The binder, an antibody Fv, covers a patch of helices, loops and short strands on a putative ArsR family transcriptional regulator, a surface that mixes hydrophobic, polar and charged side chains. All structures and binding effects described here are computed, not measured.

Target sequence: MGDMPHGVIHTEVKADLFKSMGHPARILVLEMLVSGPVTVSNLRDCTGLEASNLSQHLGILRRQRLIVPSRKDGRLFYELTSPEVRDVLEAAHGLLGTILNGGGMRQQNSRSDSSPGTAPASALTPAAQAAG

Starting binder: VH: EVQLVQSGAEVKKPGASVKVSCKASGYTSDNIVIHWVRQAPGQGLEWIGGINSVLDTTKYRQKFQGRVTMTADTSTSTVYMELSSLRSEDTAVYYCARIGIIRHGGLRVVVMDVWGQGTLVTVSS VL: DVQVTQSPSSLSASVGDRVTITCRSSQSLLESNGTQRLSWYLHKPGKAPQLLIYEASNRASGVPDRFSGSGSGTDFTLTISSLQPEDFATYYCMQSYEDPYTFGQGTKVEIK

Residues are numbered sequentially along each chain, not by an antibody scheme. Each step modifies the current lead, initially the starting binder, and is compared with it.

## Step 1

Heavy-chain Val110Phe is paired with light-chain Tyr101Arg. Val110, in CDR-H3, rests on target Asn42 and hydrogen-bonds to it through its backbone; Tyr101, in CDR-L3, hydrogen-bonds to target Asp45. Carrying both replacements, the binder is predicted to attach more firmly, and it becomes the current lead.

Phe110 keeps the Asn42 contacts and adds target Met32, Val38 and Cys46, while Arg101 forms a salt bridge with Asp45. The pose shifts, rearranging contacts elsewhere. Fuller hydrophobic packing and charge pairing may both help, but their effects cannot be separated.

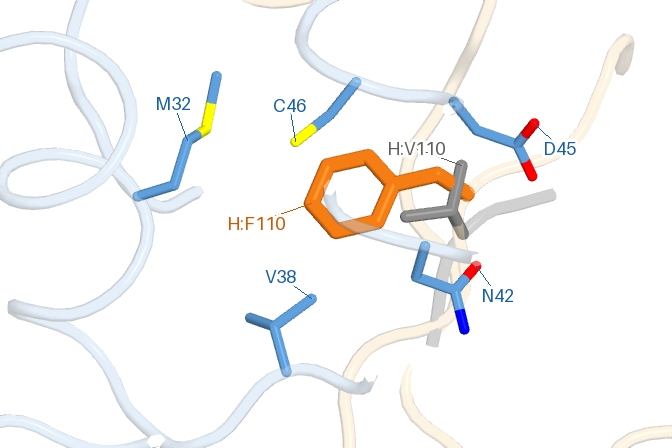
Heavy-chain Val110Phe, with the old side chain gray, the new one orange, and target Met32, Val38, Asn42, Asp45 and Cys46 blue. Only one of the repeated predictions is pictured each time, with dashes for its possible hydrogen bonds; only those that persist from model to model count as bonds in the text.

## Step 2

Heavy-chain Thr57Ile alters a CDR-H2 residue that only grazes target Leu49. The prediction: essentially no change in binding, so the current lead stands.

The isoleucine settles against Leu49, but the binder shifts and heavy-chain Lys59 loses its packing against target Gly48. Gain and loss may cancel.

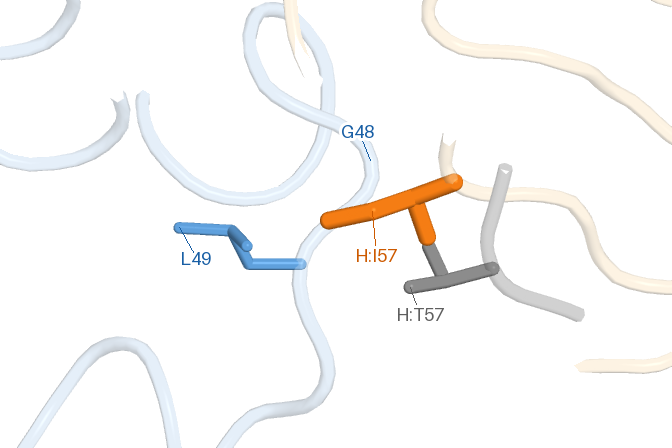
Heavy-chain Thr57Ile with target Gly48 and Leu49.

## Step 3

Light-chain Ser61Tyr enlarges a CDR-L2 residue that has no lasting target contact. Should it be made, recognition of the target is expected to continue much as before. It is not retained.

Although the pose moves, the tyrosine finds no stable partner, which probably explains the result.

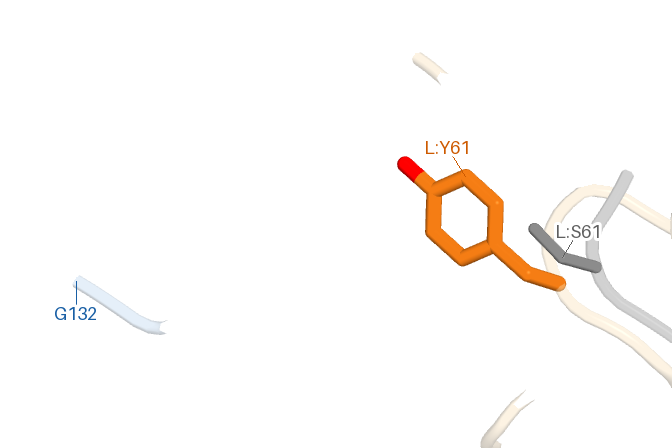
Light-chain Ser61Tyr with target Gly132.

## Step 4

Heavy-chain Lys59Glu accompanies light-chain Glu31Ile. Lys59, in CDR-H2, hydrogen-bonds to the backbone of target Gly48 and lies against Gly48 and Glu50. Glu31, in CDR-L1, touches target Ser41 and forms a salt bridge with Arg44. The variant is modelled as probably a far worse binder and is set aside.

No reliable binding geometry emerges. Plausibly, Glu59 is repelled by target Glu50 and Ile31 leaves Arg44 without its counter-charge, though either change could dominate.

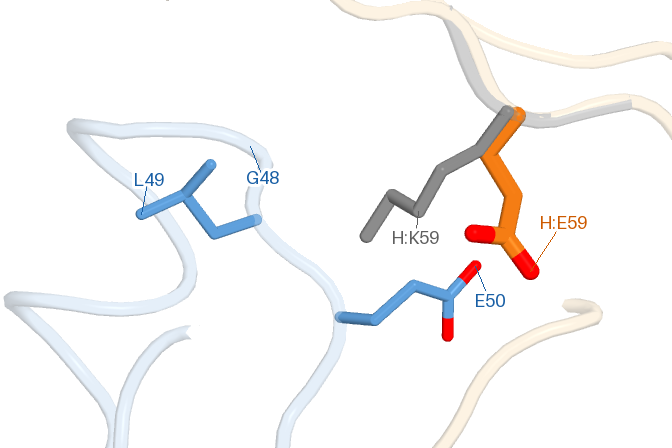
Heavy-chain Lys59Glu, superimposed on the earlier design's pose, with target Gly48, Leu49 and Glu50.

## Step 5

Heavy-chain Asn52Pro and Phe110Leu are made together. Asn52, in CDR-H2, contacts target Thr47 and hydrogen-bonds to its backbone; Phe110 covers target Met32, Val38, Asn42 and Cys46. This variant is predicted to bind far less avidly than the current lead and is dropped.

The binder cannot be placed with confidence. Proline cannot donate a hydrogen bond and may distort the loop, while leucine may fill the hydrophobic patch less fully. Neither can be singled out.

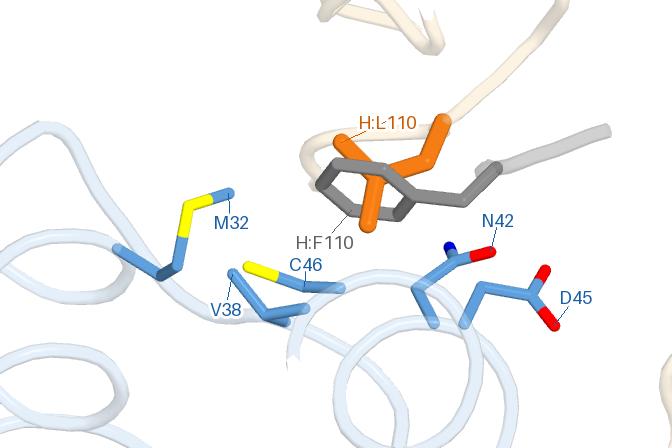
Heavy-chain Phe110Leu with target Met32, Val38, Asn42 and Cys46.

## Step 6

Light-chain Ser61Gly removes a CDR-L2 side chain that does not steadily engage the target. Engineered into the current lead, it roughly preserves predicted binding and is not adopted.

The pose shifts, but glycine makes no persistent contact either. With serine, tyrosine and glycine performing alike, this position appears to lie outside the working interface.

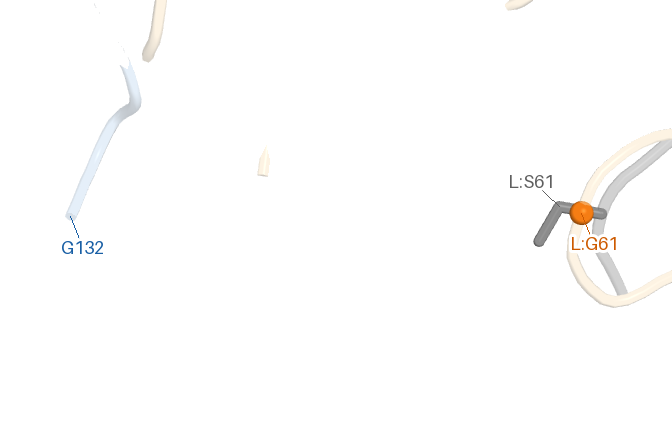
Light-chain Ser61Gly with target Gly132.

## Step 7

Heavy-chain Ile99Lys is combined with light-chain Glu31Ser. Ile99, in CDR-H3, leans on target Asp45, and Glu31 touches target Ser41 and pairs with Arg44. With these replacements, the binder is expected to attach far less firmly, and neither is kept.

The modelled complex is too uncertain to supply contacts. Lysine might seem to suit Asp45, but light-chain Arg37 and Arg101 already pair with it, so more positive charge may crowd the site. Serine also cannot form the Arg44 salt bridge. Either or both may be responsible.

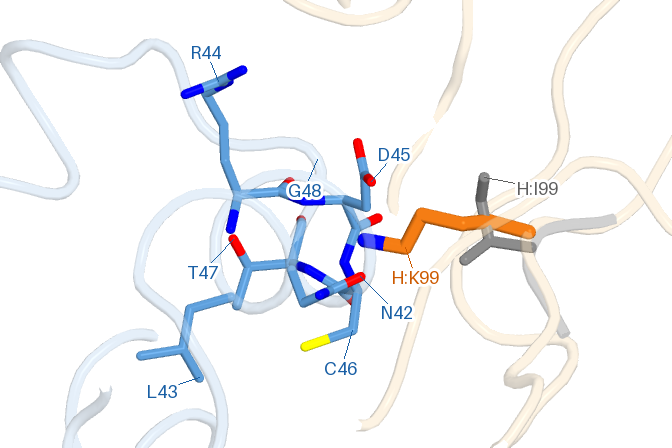
Heavy-chain Ile99Lys, superimposed on the earlier design's pose, with target Asn42 through Gly48.

## Step 8

Light-chain Asn33Asp changes a CDR-L1 residue that hydrogen-bonds to target Ser41 and lies against Leu76, bonding with it backbone to backbone. The computed outcome: a far better binder, which becomes the current lead.

In a shifted pose, Asp33 keeps these contacts, meets target Thr39 and hydrogen-bonds to the backbone of Val40 and Ser41. Those residues begin a helix, where free amide groups and a partial positive charge typically welcome a carboxylate. This is the likely source of the gain.

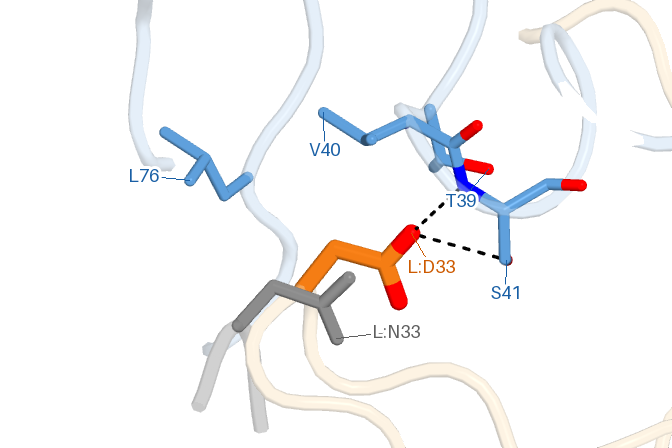
Light-chain Asn33Asp with target Thr39, Val40, Ser41 and Leu76.

## Step 9

Heavy-chain Arg108Leu affects a CDR-H3 residue lying across target Ser35, Gly36 and Val38, its backbone hydrogen-bonded to that of Pro37. Should this replacement be made, recognition is predicted to improve, and it is carried forward.

Leucine makes the same contacts, so these do not explain the gain. One possibility is that an uncharged side chain is easier to withdraw from water than an arginine with no acidic partner.

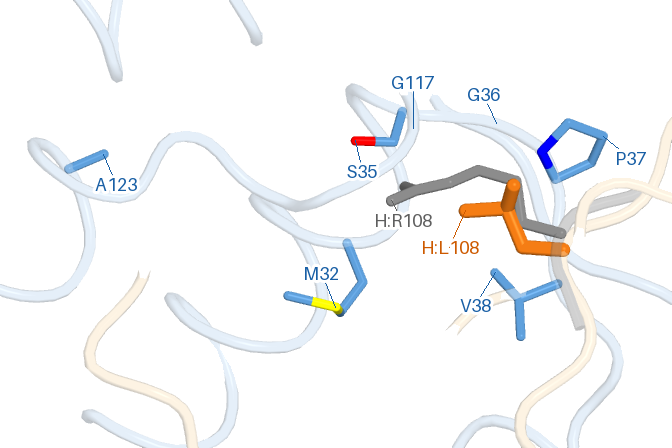
Heavy-chain Arg108Leu with target Met32, Ser35, Gly36, Pro37 and Val38.

## Step 10

Heavy-chain Ser29Lys changes a CDR-H1 residue that just brushes target Leu124. It is modelled as probably a neutral change, and the current lead remains.

The lysine makes no sustained target contact, presumably leaving its charge in solvent.

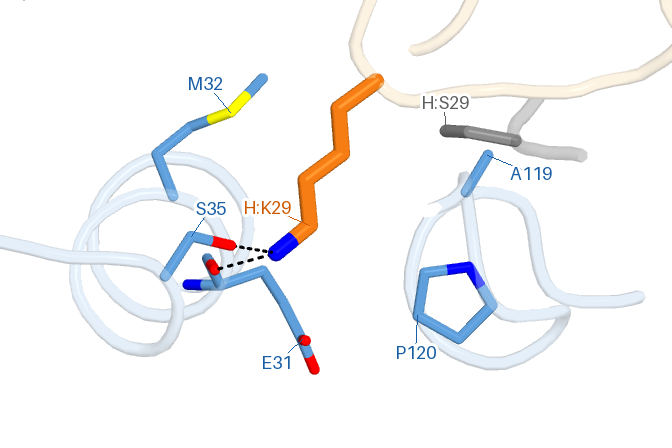
Heavy-chain Ser29Lys, the old binder superimposed on the new pose, with target Glu31, Met32, Ser35, Ala119 and Pro120.

## Step 11

Light-chain Asp33Glu lengthens the acid that engages target Thr39, Val40, Ser41 and Leu76. The variant is expected to bind about as avidly as the current lead, which keeps aspartate.

Glutamate retains most contacts, though its bond to the Val40 backbone is missing and light-chain Thr35 no longer bonds to target Ser41. A negative charge at the start of the helix seems to matter more than its exact reach.

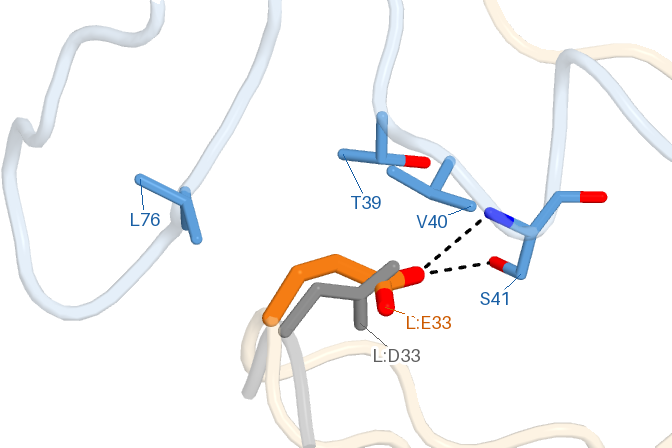
Light-chain Asp33Glu with target Thr39, Val40, Ser41 and Leu76.

## Step 12

Light-chain Arg37Tyr replaces a CDR-L1 residue that touches target Ser41, forms a salt bridge with Asp45 and sits near the like-charged Arg44. Built into the current lead, it greatly loosens predicted binding and is rejected.

Tyrosine hydrogen-bonds to the side chain and backbone of Ser41, but the Asp45 bridge disappears, as does the one between light-chain Glu31 and target Arg44. Disrupting this charge network apparently costs much more than is recovered by new hydrogen bonds and relief from repulsion.

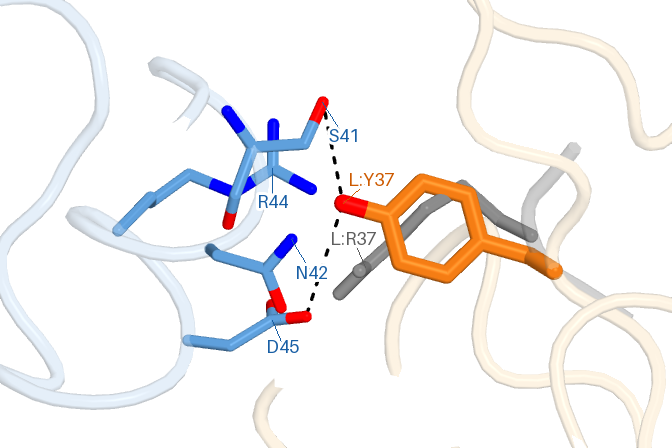
Light-chain Arg37Tyr with target Ser41, Asn42, Arg44 and Asp45.

## Step 13

Heavy-chain Asn52Ala trims a CDR-H2 residue that, in the current lead, only skims target Leu28, Cys46 and Thr47. Carrying it, the binder is predicted to attach with about equal firmness, and asparagine stays.

Alanine lightly touches target Cys46, Thr47 and Gly48, while heavy-chain Asn31 gains a hydrogen bond to the Cys46 backbone. The Asn52 side chain appears dispensable in this pose, although tolerating alanine does not imply tolerating proline.

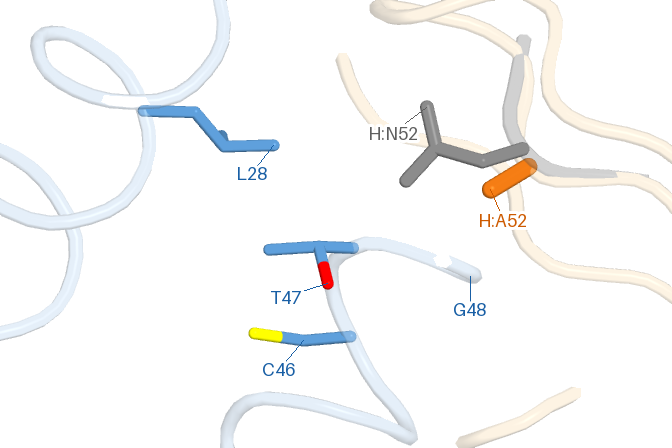
Heavy-chain Asn52Ala with target Leu28, Cys46, Thr47 and Gly48.

## Step 14

Light-chain Glu55Tyr alters a CDR-L2 residue that hydrogen-bonds to target Asn42 and forms a salt bridge with Arg75. The prediction: a worse binder, so glutamate is kept.

Tyrosine hydrogen-bonds to target Asn42 and Asp45 but cannot balance the charge of Arg75. The binder shifts, and heavy-chain Leu107 also loses contact with that arginine. Releasing Arg75 probably outweighs the new contacts.

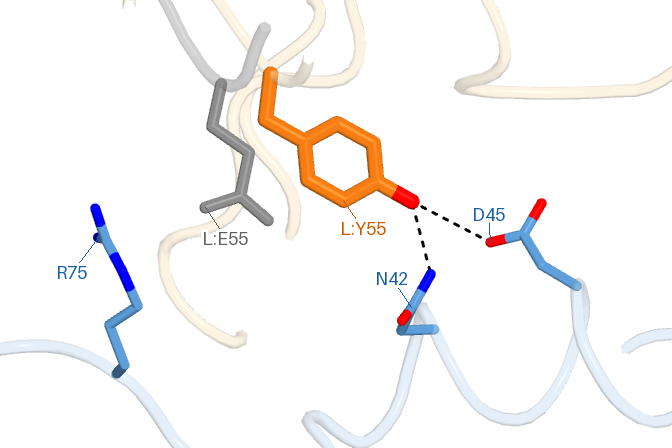
Light-chain Glu55Tyr with target Asn42, Asp45 and Arg75.

## Step 15

Heavy-chain Phe110Gln puts a polar side chain in place of the ring covering target Met32, Val38, Asn42 and Cys46. Should it be made, recognition is expected to deteriorate, and the current lead is unchanged.

Glutamine holds on to Asn42 and Cys46 and reaches target Asp45, but leaves Met32 and Val38. This suggests that the ring's value lies in covering those hydrophobic residues.

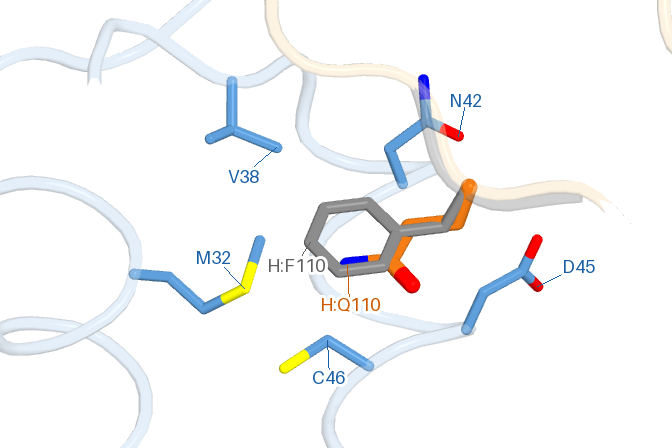
Heavy-chain Phe110Gln with target Met32, Val38, Asn42, Asp45 and Cys46.

## Step 16

Light-chain Glu31Asp shortens the acid that touches target Ser41 and pairs with Arg44. Computation marks it as probably neutral, and it is not taken up.

Aspartate preserves both contacts, while light-chain Asp33 gains a hydrogen bond to target Thr39 and light-chain Thr35 loses its bond to Ser41. Either acid seems able to reach Arg44.

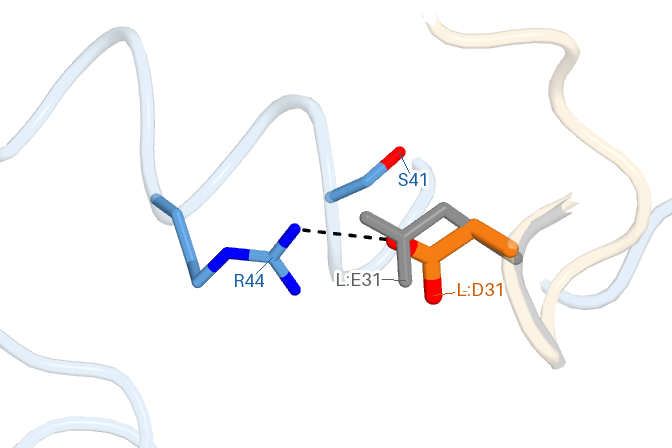
Light-chain Glu31Asp with target Ser41 and Arg44.

## Step 17

Heavy-chain Asp30Pro and Leu108Gln are introduced together. Asp30, in CDR-H1, has no stable target contact; Leu108 lies along the target from Ser35 to Val38. The variant is predicted to bind about as avidly as the current lead, which is retained.

Pro30 stays disengaged. Gln108 keeps the leucine's contacts and adds hydrogen bonds to the backbone of target Met32 and Gly36, perhaps just repaying the cost of burying its amide. Position 108 appears to accept either uncharged residue, unless the paired replacements offset each other.

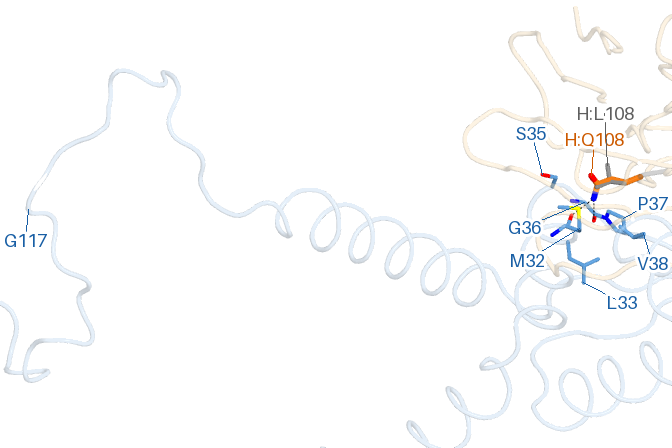
Heavy-chain Leu108Gln with target Met32, Ser35, Gly36, Pro37 and Val38.

## What the predictions favor

The best design overall carries heavy-chain Arg108Leu and Val110Phe with light-chain Asn33Asp and Tyr101Arg. Its interface is modelled with confidence, and it is predicted to bind far better than the starting binder.

Final binder: VH: EVQLVQSGAEVKKPGASVKVSCKASGYTSDNIVIHWVRQAPGQGLEWIGGINSVLDTTKYRQKFQGRVTMTADTSTSTVYMELSSLRSEDTAVYYCARIGIIRHGGLLVFVMDVWGQGTLVTVSS VL: DVQVTQSPSSLSASVGDRVTITCRSSQSLLESDGTQRLSWYLHKPGKAPQLLIYEASNRASGVPDRFSGSGSGTDFTLTISSLQPEDFATYYCMQSYEDPRTFGQGTKVEIK

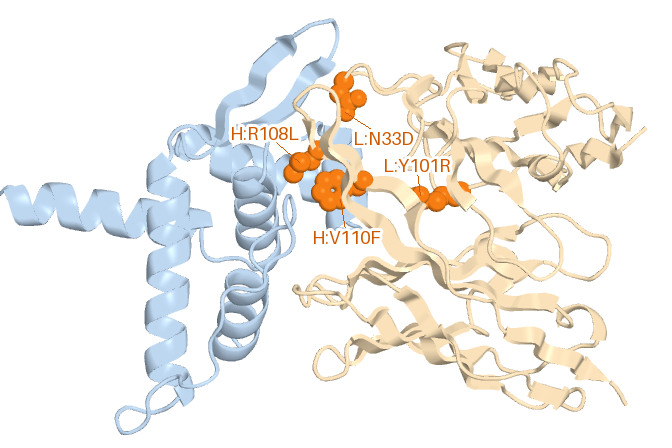
The final complex, with the target pale blue, the binder pale orange and side chains that differ from the start as orange spheres.

On the light chain, the predictions favor complementary charges: an acid at position 33 for the helix beginning at target Val40, acids at 31 and 55 for target Arg44 and Arg75, and arginines at 37 and 101 for target Asp45, though Arg101 is never tested alone. Aspartate and glutamate both serve at 31 and 33.

On the heavy chain, they favor a large hydrophobic ring at 110, over target Met32 and Val38, and an uncharged residue at 108. Heavy-chain Leu55 and Leu107 supply further packing but are not varied.

They argue against trading salt bridges for tyrosine hydrogen bonds, or the ring at heavy-chain 110 for a polar side chain. Removing the acid at light-chain 31 and making heavy-chain Lys59Glu, Ile99Lys, Asn52Pro or Phe110Leu are also suspect, on the evidence of paired replacements only. The changes tried at heavy-chain 29, 30 and 57 and light-chain 61, at or beyond the rim of the interface, offer no predicted benefit.